Side chains at the interface of a minibinder and a RelE/ParE family protein

The binder covers a surface of helix, strands and loops on its target, a plasmid stabilization system protein of the RelE/ParE family from Bacillota. Aromatic and aliphatic side chains lie there alongside charged ones.

The target sequence is: MKIIYKKAAIDDLLNTENYIINQFHNDQAAKKLKNNIVDTISLLKDNPYLGPKMSDRFDIDTPFRYLIVSKQLVFYNVNEENIEIIRILDSRQDYLSLLF

The starting design, an 85-residue minibinder, is: NDDEDAELEEQIEIGLAFFRAMLDEALDALRELGGSAEDVQSLASAAVAPIKAALKQGDKKKIIKAIKKQLRKLVKLYKKYKAAQ

Predicted structure:
Amino acid sequence: MKIIYKKAAIDDLLNTENYIINQFHNDQAAKKLKNNIVDTISLLKDNPYLGPKMSDRFDIDTPFRYLIVSKQLVFYNVNEENIEIIRILDSRQDYLSLLF
Amino acid sequence: NDDEDAELEEQIEIGLAFFRAMLDEALDALRELGGSAEDVQSLASAAVAPIKAALKQGDKKKIIKAIKKQLRKLVKLYKKYKAAQ
Repeated sequence: MKIIYKKAAIDDLLNTENYIINQFHNDQAAKKLKNNIVDTISLLKDNPYLGPKMSDRFDIDTPFRYLIVSKQLVFYNVNEENIEIIRILDSRQDYLSLLF
Repeated sequence: NDDEDAELEEQIEIGLAFFRAMLDEALDALRELGGSAEDVQSLASAAVAPIKAALKQGDKKKIIKAIKKQLRKLVKLYKKYKAAQ
């Protein structure tokens, strides 16, 4: 199966990398975090159902799954042909304040 | 109880992240059906408002309840929009 990143997920990853570079002046830490996230996502090629369903956590009828990697929540869906990476979000942030 | 409070906080954090991901998916599906920028903004505002109100009150169980309710609504809308494609 092919892994496809949605634009929003690519932006999430880049924003996290840039935050670490700019805030801590530590290119090595930013690269290590990005590599950890990307390497864990790559495991889905051979094990698409590795992440638990959101429905298991909230009892909501949805096929979406997630992984937790270095405090990041990776939201993904398994289609017939592809694994779609939807978002890569920091579980500790107040995302509603960022929207509004 | 500190253990229960920590579990509720984790559920809120993960629940808000799920809400954001599902909201974005529902908004994208609405755009694909030709929804206007105005329609997209109205859906986003309506989905967020109950969660934002619950967050201001600070009752963690009520916050989780609001997140679950809005997630269910968004999943239904997402499925409806995807079926219409």

Binder helix 1 runs across the target's strands, near Phe75 and Arg87, and also meets its helical residues Met54, Arg57 and Phe58. Helix 2 faces the target's tail at Leu96 and Phe100, and helix 3 follows its loop from Ile60 to Phe64. All structures and binding effects here are computed, not measured. Each step swaps binder residues in the current lead, which at first is the starting design.

Step 1 is G15Y+M22H, for which predicted binding to the target is far lower. In the lead, binder Gly15 grazes target Phe58 and binder Met22 rests on target Phe64. The variant cannot be placed reliably on the target, so its contacts are unknown. Either new ring might fit poorly, but the swaps cannot be judged separately, and both are dropped.

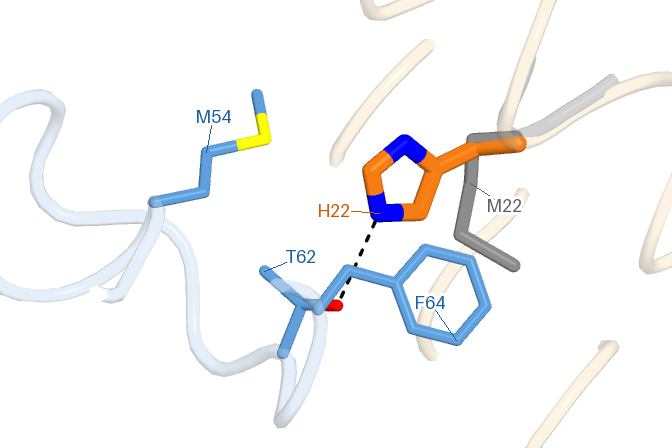
M22H with target Met54, Thr62 and Phe64; in close-ups the old side chain is gray, the new one orange and the target's residues blue. Dashes in these pictures mark polar contacts in a single prediction; only those that persist from model to model count as bonds in the text.

In step 2, the R20A+L55Y variant, modelled with the target, is seemingly a weaker binder. Binder Arg20 lies along target Arg87, Leu89 and Leu99, whereas alanine hardly reaches the surface. Binder Tyr55 meets target Leu96 as leucine does. Removing a positive charge beside Arg87 looks helpful, but lost packing or the bulkier tyrosine may outweigh that relief.

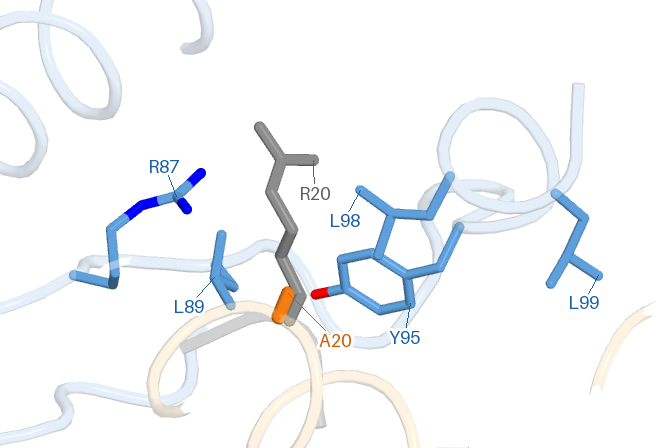
R20A beside target Arg87, Leu89 and Leu99.

Step 3 brings D24N+E25D, and the computed association is disfavored relative to the current lead. Neutral Asn24 on the binder cannot keep the salt bridge to target Arg87. The shorter Asp25 gives up glutamate's bridge to target Lys6 and its packing against target Phe64 and Ile86. Binder Asp28 also parts from Lys6. Any of these losses could contribute.

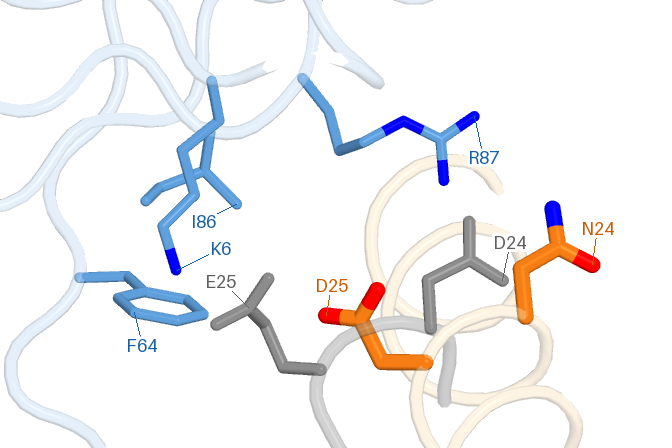
D24N+E25D facing target Lys6, Phe64, Ile86 and Arg87.

In step 4, the M22R variant's predicted grip on the target is far looser than before. Where methionine lies against target Phe64, arginine leaves the binder with no dependable placement. This swap comes alone, so position 22 is responsible, probably because a long, charged side chain is hard to accommodate beside that nonpolar patch.

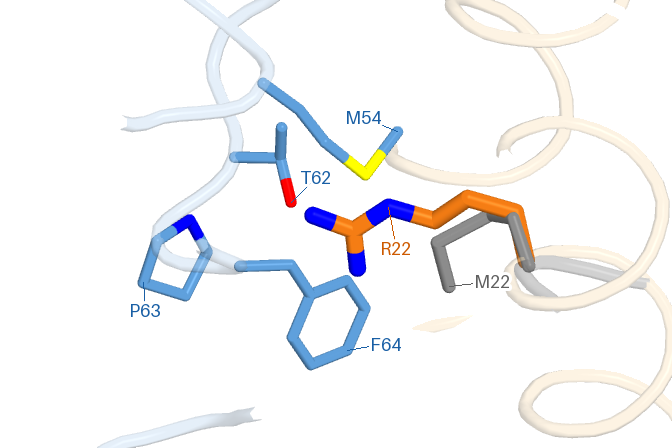
M22R, laid onto the earlier design's pose, near target Met54, Thr62, Pro63 and Phe64.

For V48L, step 5, predicted binding is steady. The longer side chain on helix 2 exchanges contact with target Phe100 for contact with target Leu98. One hydrophobic partner appears about as useful as the other. A tie does not replace the lead, so the binder keeps Val48.

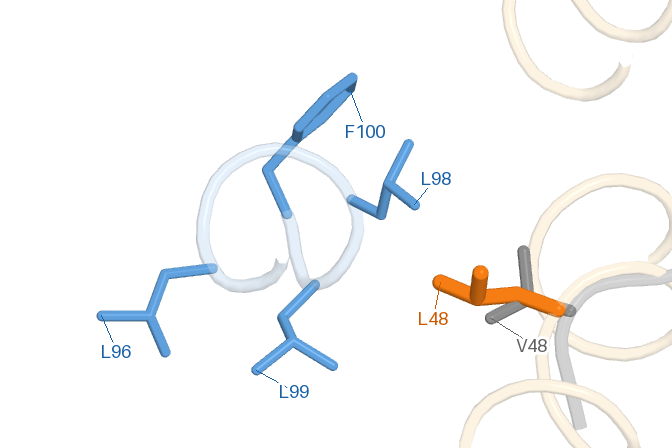
V48L beside target Leu96, Leu98, Leu99 and Phe100.

The E25K variant of step 6, modelled in the complex, seems no different as a binder. Lysine still touches target Phe64, but the salt bridges from binder positions 25 and 28 to target Lys6 disappear. If even a charge reversal is tolerated, those bridges probably matter little. That casts suspicion on D24N in step 3, without isolating it.

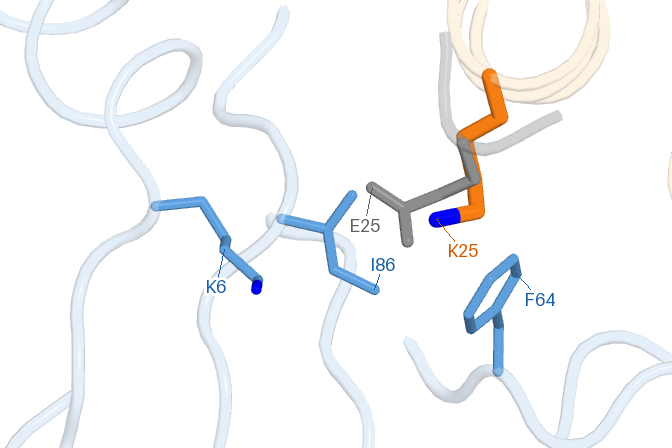
E25K with target Lys6, Phe64 and Ile86.

For the binder carrying L16K in step 7, the predicted association is on par with the current lead. Lysine preserves leucine's contact with target Leu96 and adds a salt bridge to target Asp94. Its hydrocarbon stem can stand in for leucine, while the new charge pair may only repay the cost of shedding water.

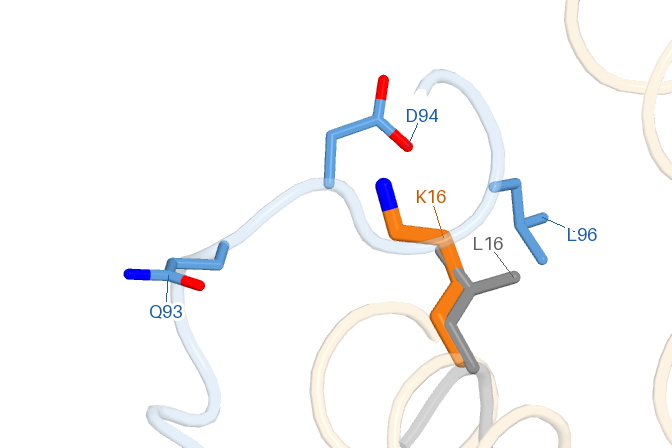
L16K near target Gln93, Asp94 and Leu96.

Step 8 is A17S, and the modelled grip is no tighter or looser than before. Binder Ala17 sits against target Phe75 and Leu89, and serine retains only Leu89. A small hydroxyl seems tolerable here, though it has little to offer these nonpolar neighbors.

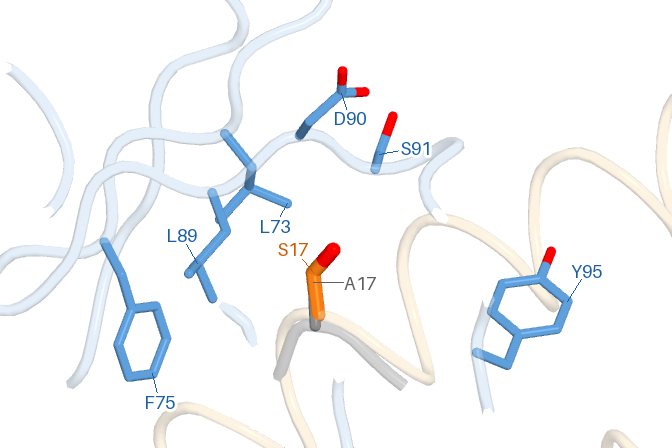
A17S among target Leu73, Phe75, Leu89 and Tyr95.

For R20Q, step 9, computed binding is about level. Glutamine removes the like-charge pairing with target Arg87 and stays on target Leu89, but no longer packs against Arg87 or target Leu99. Less repulsion and less packing may roughly cancel. In any case, the binder does not appear to require arginine here.

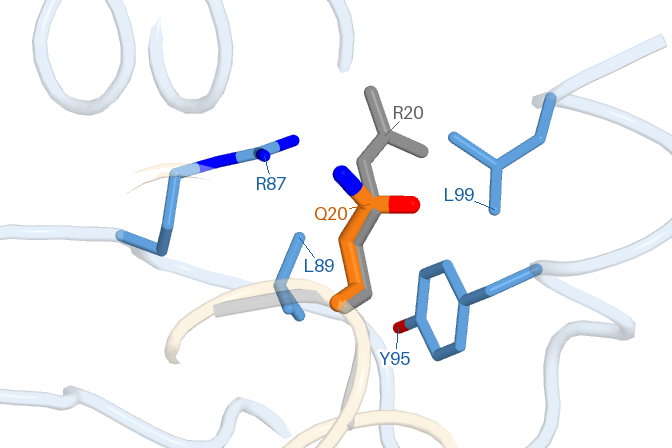
R20Q with target Arg87, Leu89, Tyr95 and Leu99.

In step 10, the modelled Q11L+E25V variant seems to bind much as the lead does. Binder Leu11 takes over glutamine's contact with target Phe58, and binder Val25 keeps target Phe64 and Ile86 while losing target Lys6. Elsewhere, the bridge from binder Glu10 to target Arg57 opens. Making these positions more hydrophobic together brings no net gain.

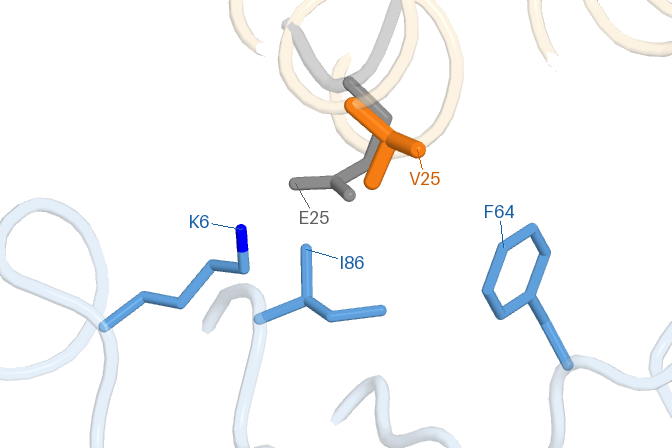
E25V beside target Lys6, Phe64 and Ile86.

With A17F in step 11, the predicted association matches that of the current lead. The ring keeps alanine's partners, target Phe75 and Leu89, and extends to target Leu73 and Val74. Meanwhile binder Ile14 loses target Leu73 and Arg57. The larger residue may simply be taking over surface that a neighbor already covers.

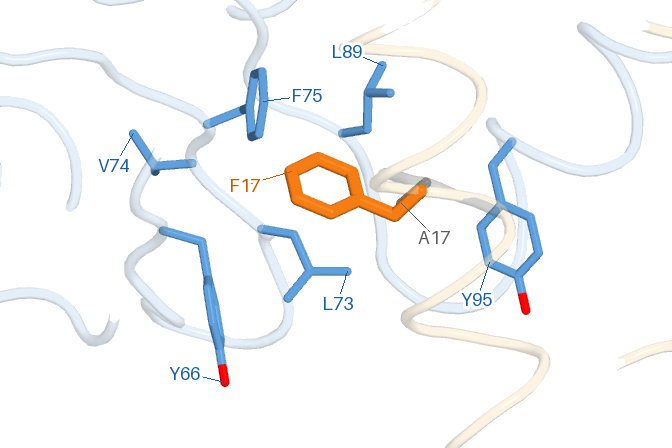
A17F among target Leu73, Val74, Phe75 and Leu89.

In step 12, the A17T+L71F variant's computed grip is looser than before. Binder Thr17 adds target Leu73 to alanine's contacts, and binder Phe71 reaches beyond target Ile60 to Met54 and Phe58. However, binder Gln11, Glu13 and Glu25 come away from target Phe58, Ser91 and Phe64, respectively. The added bulk may shift how helix 1 sits, though neither swap can be singled out. The starting design remains the lead.

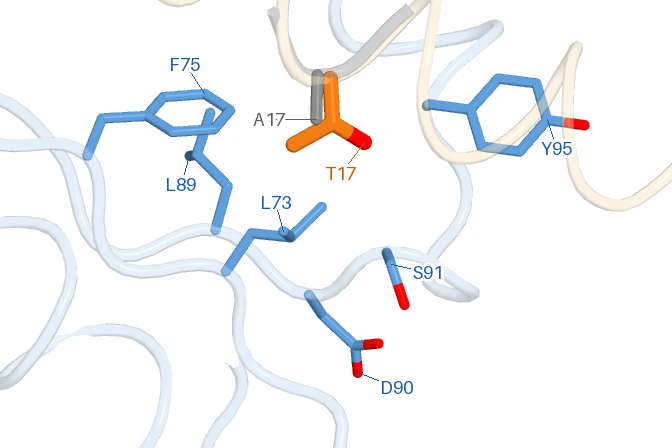
A17T with target Leu73, Phe75, Leu89 and Ser91.

For A21V, step 13, predicted binding to the target is higher. Binder Ala21 touches target Phe75 and Arg87, and valine keeps both while also reaching target Phe64. Its extra methyl groups plausibly fill a gap between the aromatic rings. Other packing appears as well: binder Met22 meets target Met54, binder Leu23 meets target Leu99, and binder Leu71 meets target Phe58. This variant becomes the current lead.

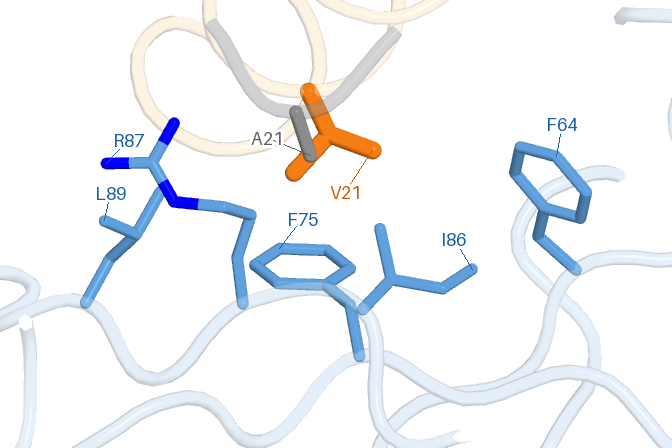
A21V facing target Phe64, Phe75 and Arg87.

Step 14 adds V75I, and the variant, modelled with the target, is seemingly a stronger binder. In the lead, binder Val75 on helix 3 lies against target Ile60 and Asp61. Isoleucine holds these and extends to target Thr62, suggesting that one more carbon fits the loop better. Helix 1 adjusts too, with binder Ile14 gaining target Met54 and Tyr66 and binder Glu7 pairing with target Arg57, so the benefit need not be wholly local. The lead now carries A21V+V75I.

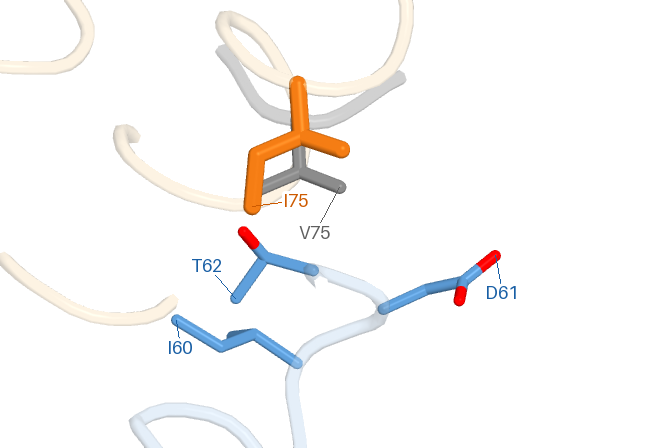
V75I along target Ile60, Asp61 and Thr62.

For the binder carrying R72K in step 15, the expected association is on par with the current lead. Binder Arg72 only skims target Phe58, Asp59 and Ile60, while lysine settles against Ile60. The binder's Glu7 loses its bridge to target Arg57, but its Gln11 gains a hydrogen bond there. These small exchanges appear to balance, and arginine stays.

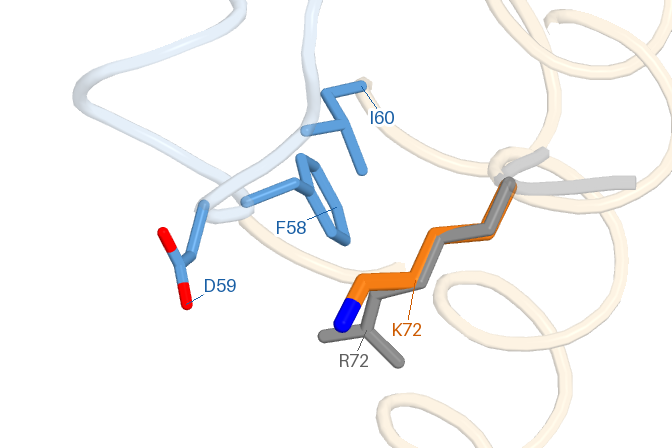
R72K near target Phe58, Asp59 and Ile60.

Step 16 is V48T, whose predicted grip is essentially unchanged. Threonine has nearly the shape of valine and touches the same target residues, Leu96 and Phe100. Together with step 5, this suggests that binder position 48 accepts modest changes in size or polarity. The swap is not kept.

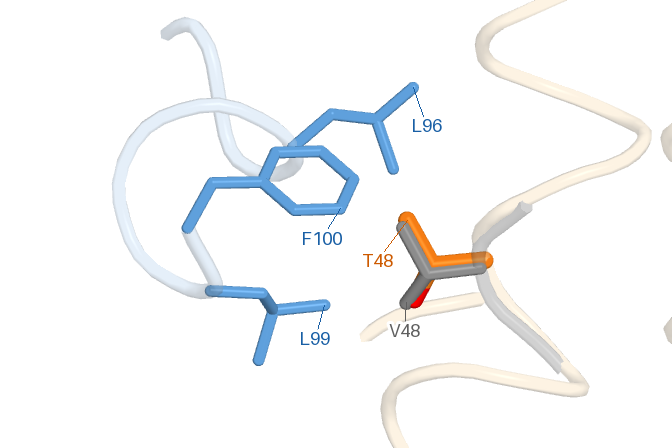
V48T beside target Leu96, Leu99 and Phe100.

For M22Q+Y78I, step 17, computed binding is higher. Binder Gln22 only brushes target Phe64, against which methionine packs, and neither Tyr78 in the lead nor Ile78 holds a lasting target contact. Binder Arg72 gains a hydrogen bond to the backbone of target Asp59, while binder Glu25 loses its bridge to target Lys6 and binder Ile75 leaves target Thr62. These contacts do not clearly explain the gain, and neither swap can take sole credit. Both join the lead.

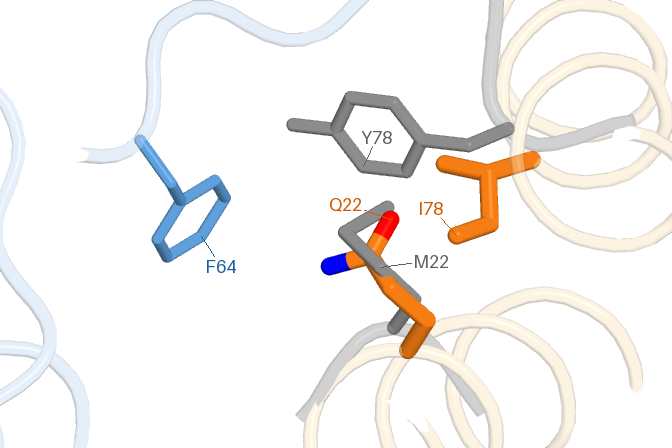
M22Q+Y78I with target Phe64.

In step 18, the F18V variant, modelled in the complex, is seemingly a far weaker binder. In the lead, binder Phe18 spans target Met54, Ile60, Thr62, Phe64 and Phe75, linking helix, loop and strand. Valine reaches only Met54 and Phe75, and the hydrogen bond from binder Arg72 to target Asp59 is lost too. Removing the ring probably leaves a hollow in the middle of the interface, so the lead keeps phenylalanine.

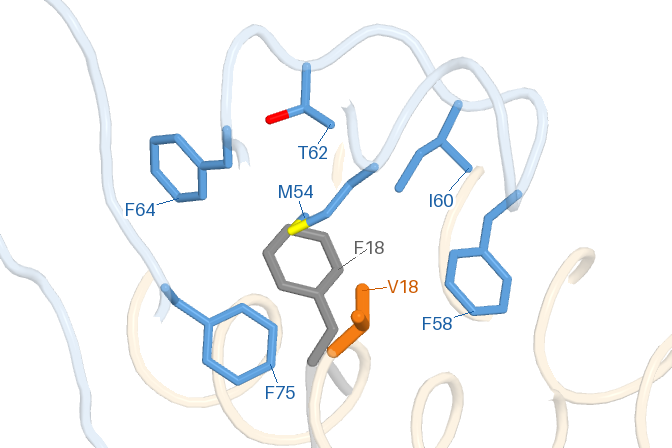
F18V among target Met54, Phe58, Ile60, Thr62, Phe64 and Phe75.

For the binder carrying G15V+R20V in step 19, the predicted association is level with the current lead. Binder Val15 packs against target Phe58, which glycine scarcely reaches, and binder Val20 keeps arginine's contact with target Tyr95. On helix 3, however, Leu71 and Ile75 lose target Ile60. Gains and losses seem to offset each other, and the pair is not carried forward.

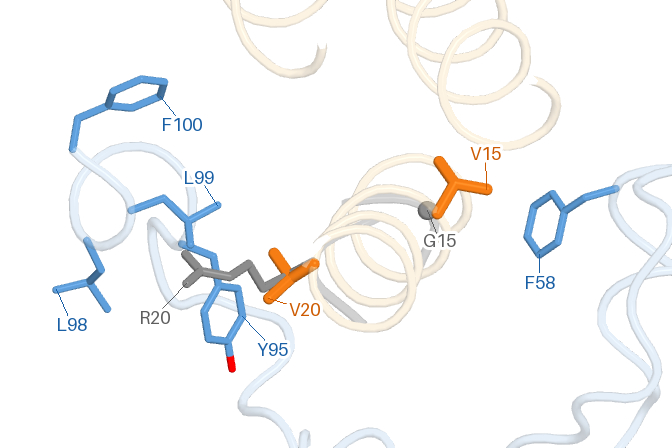
G15V+R20V near target Phe58, Tyr95 and Leu99.

The best design overall is the lead from step 17, A21V+M22Q+V75I+Y78I, which is predicted to bind far better than the start and has a confidently modelled interface. Its sequence is: NDDEDAELEEQIEIGLAFFRVQLDEALDALRELGGSAEDVQSLASAAVAPIKAALKQGDKKKIIKAIKKQLRKLIKLIKKYKAAQ

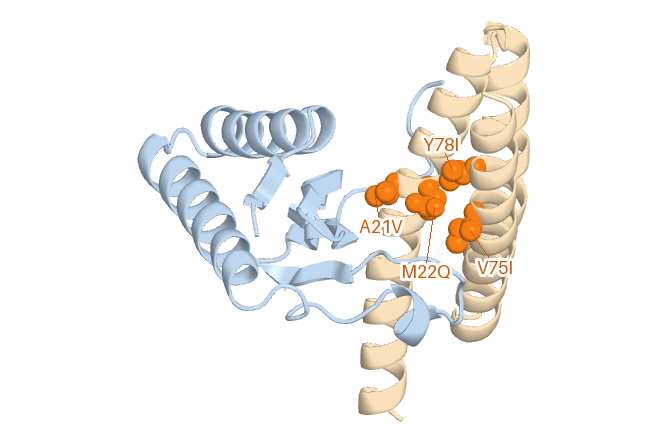
The whole final complex, with the target pale blue, the binder pale orange and the side chains that differ from the start as orange spheres.

The predictions favor a binder that fits closely into the target's hydrophobic patch around Met54, Phe64 and Phe75. On binder helix 1, that means a large aromatic ring at position 18 and valine in preference to alanine at 21. On helix 3, isoleucine at 75 suits the target loop at Ile60 better than valine does. Binder Asp24, paired with target Arg87, is prudent to keep, although its contribution is not isolated. Glutamine at binder position 22 and isoleucine at 78 are favored as a pair, for reasons the contacts leave open.

Binder positions 16, 17, 20, 25, 48 and 72 each accept at least one different side chain with little predicted effect, so an added contact or salt bridge is not in itself an improvement. The models disfavor R20A+L55Y, D24N+E25D and A17T+L71F as combinations. Above all, they argue against the G15Y+M22H pair, against arginine at binder position 22, and against shrinking the binder's Phe18 to valine.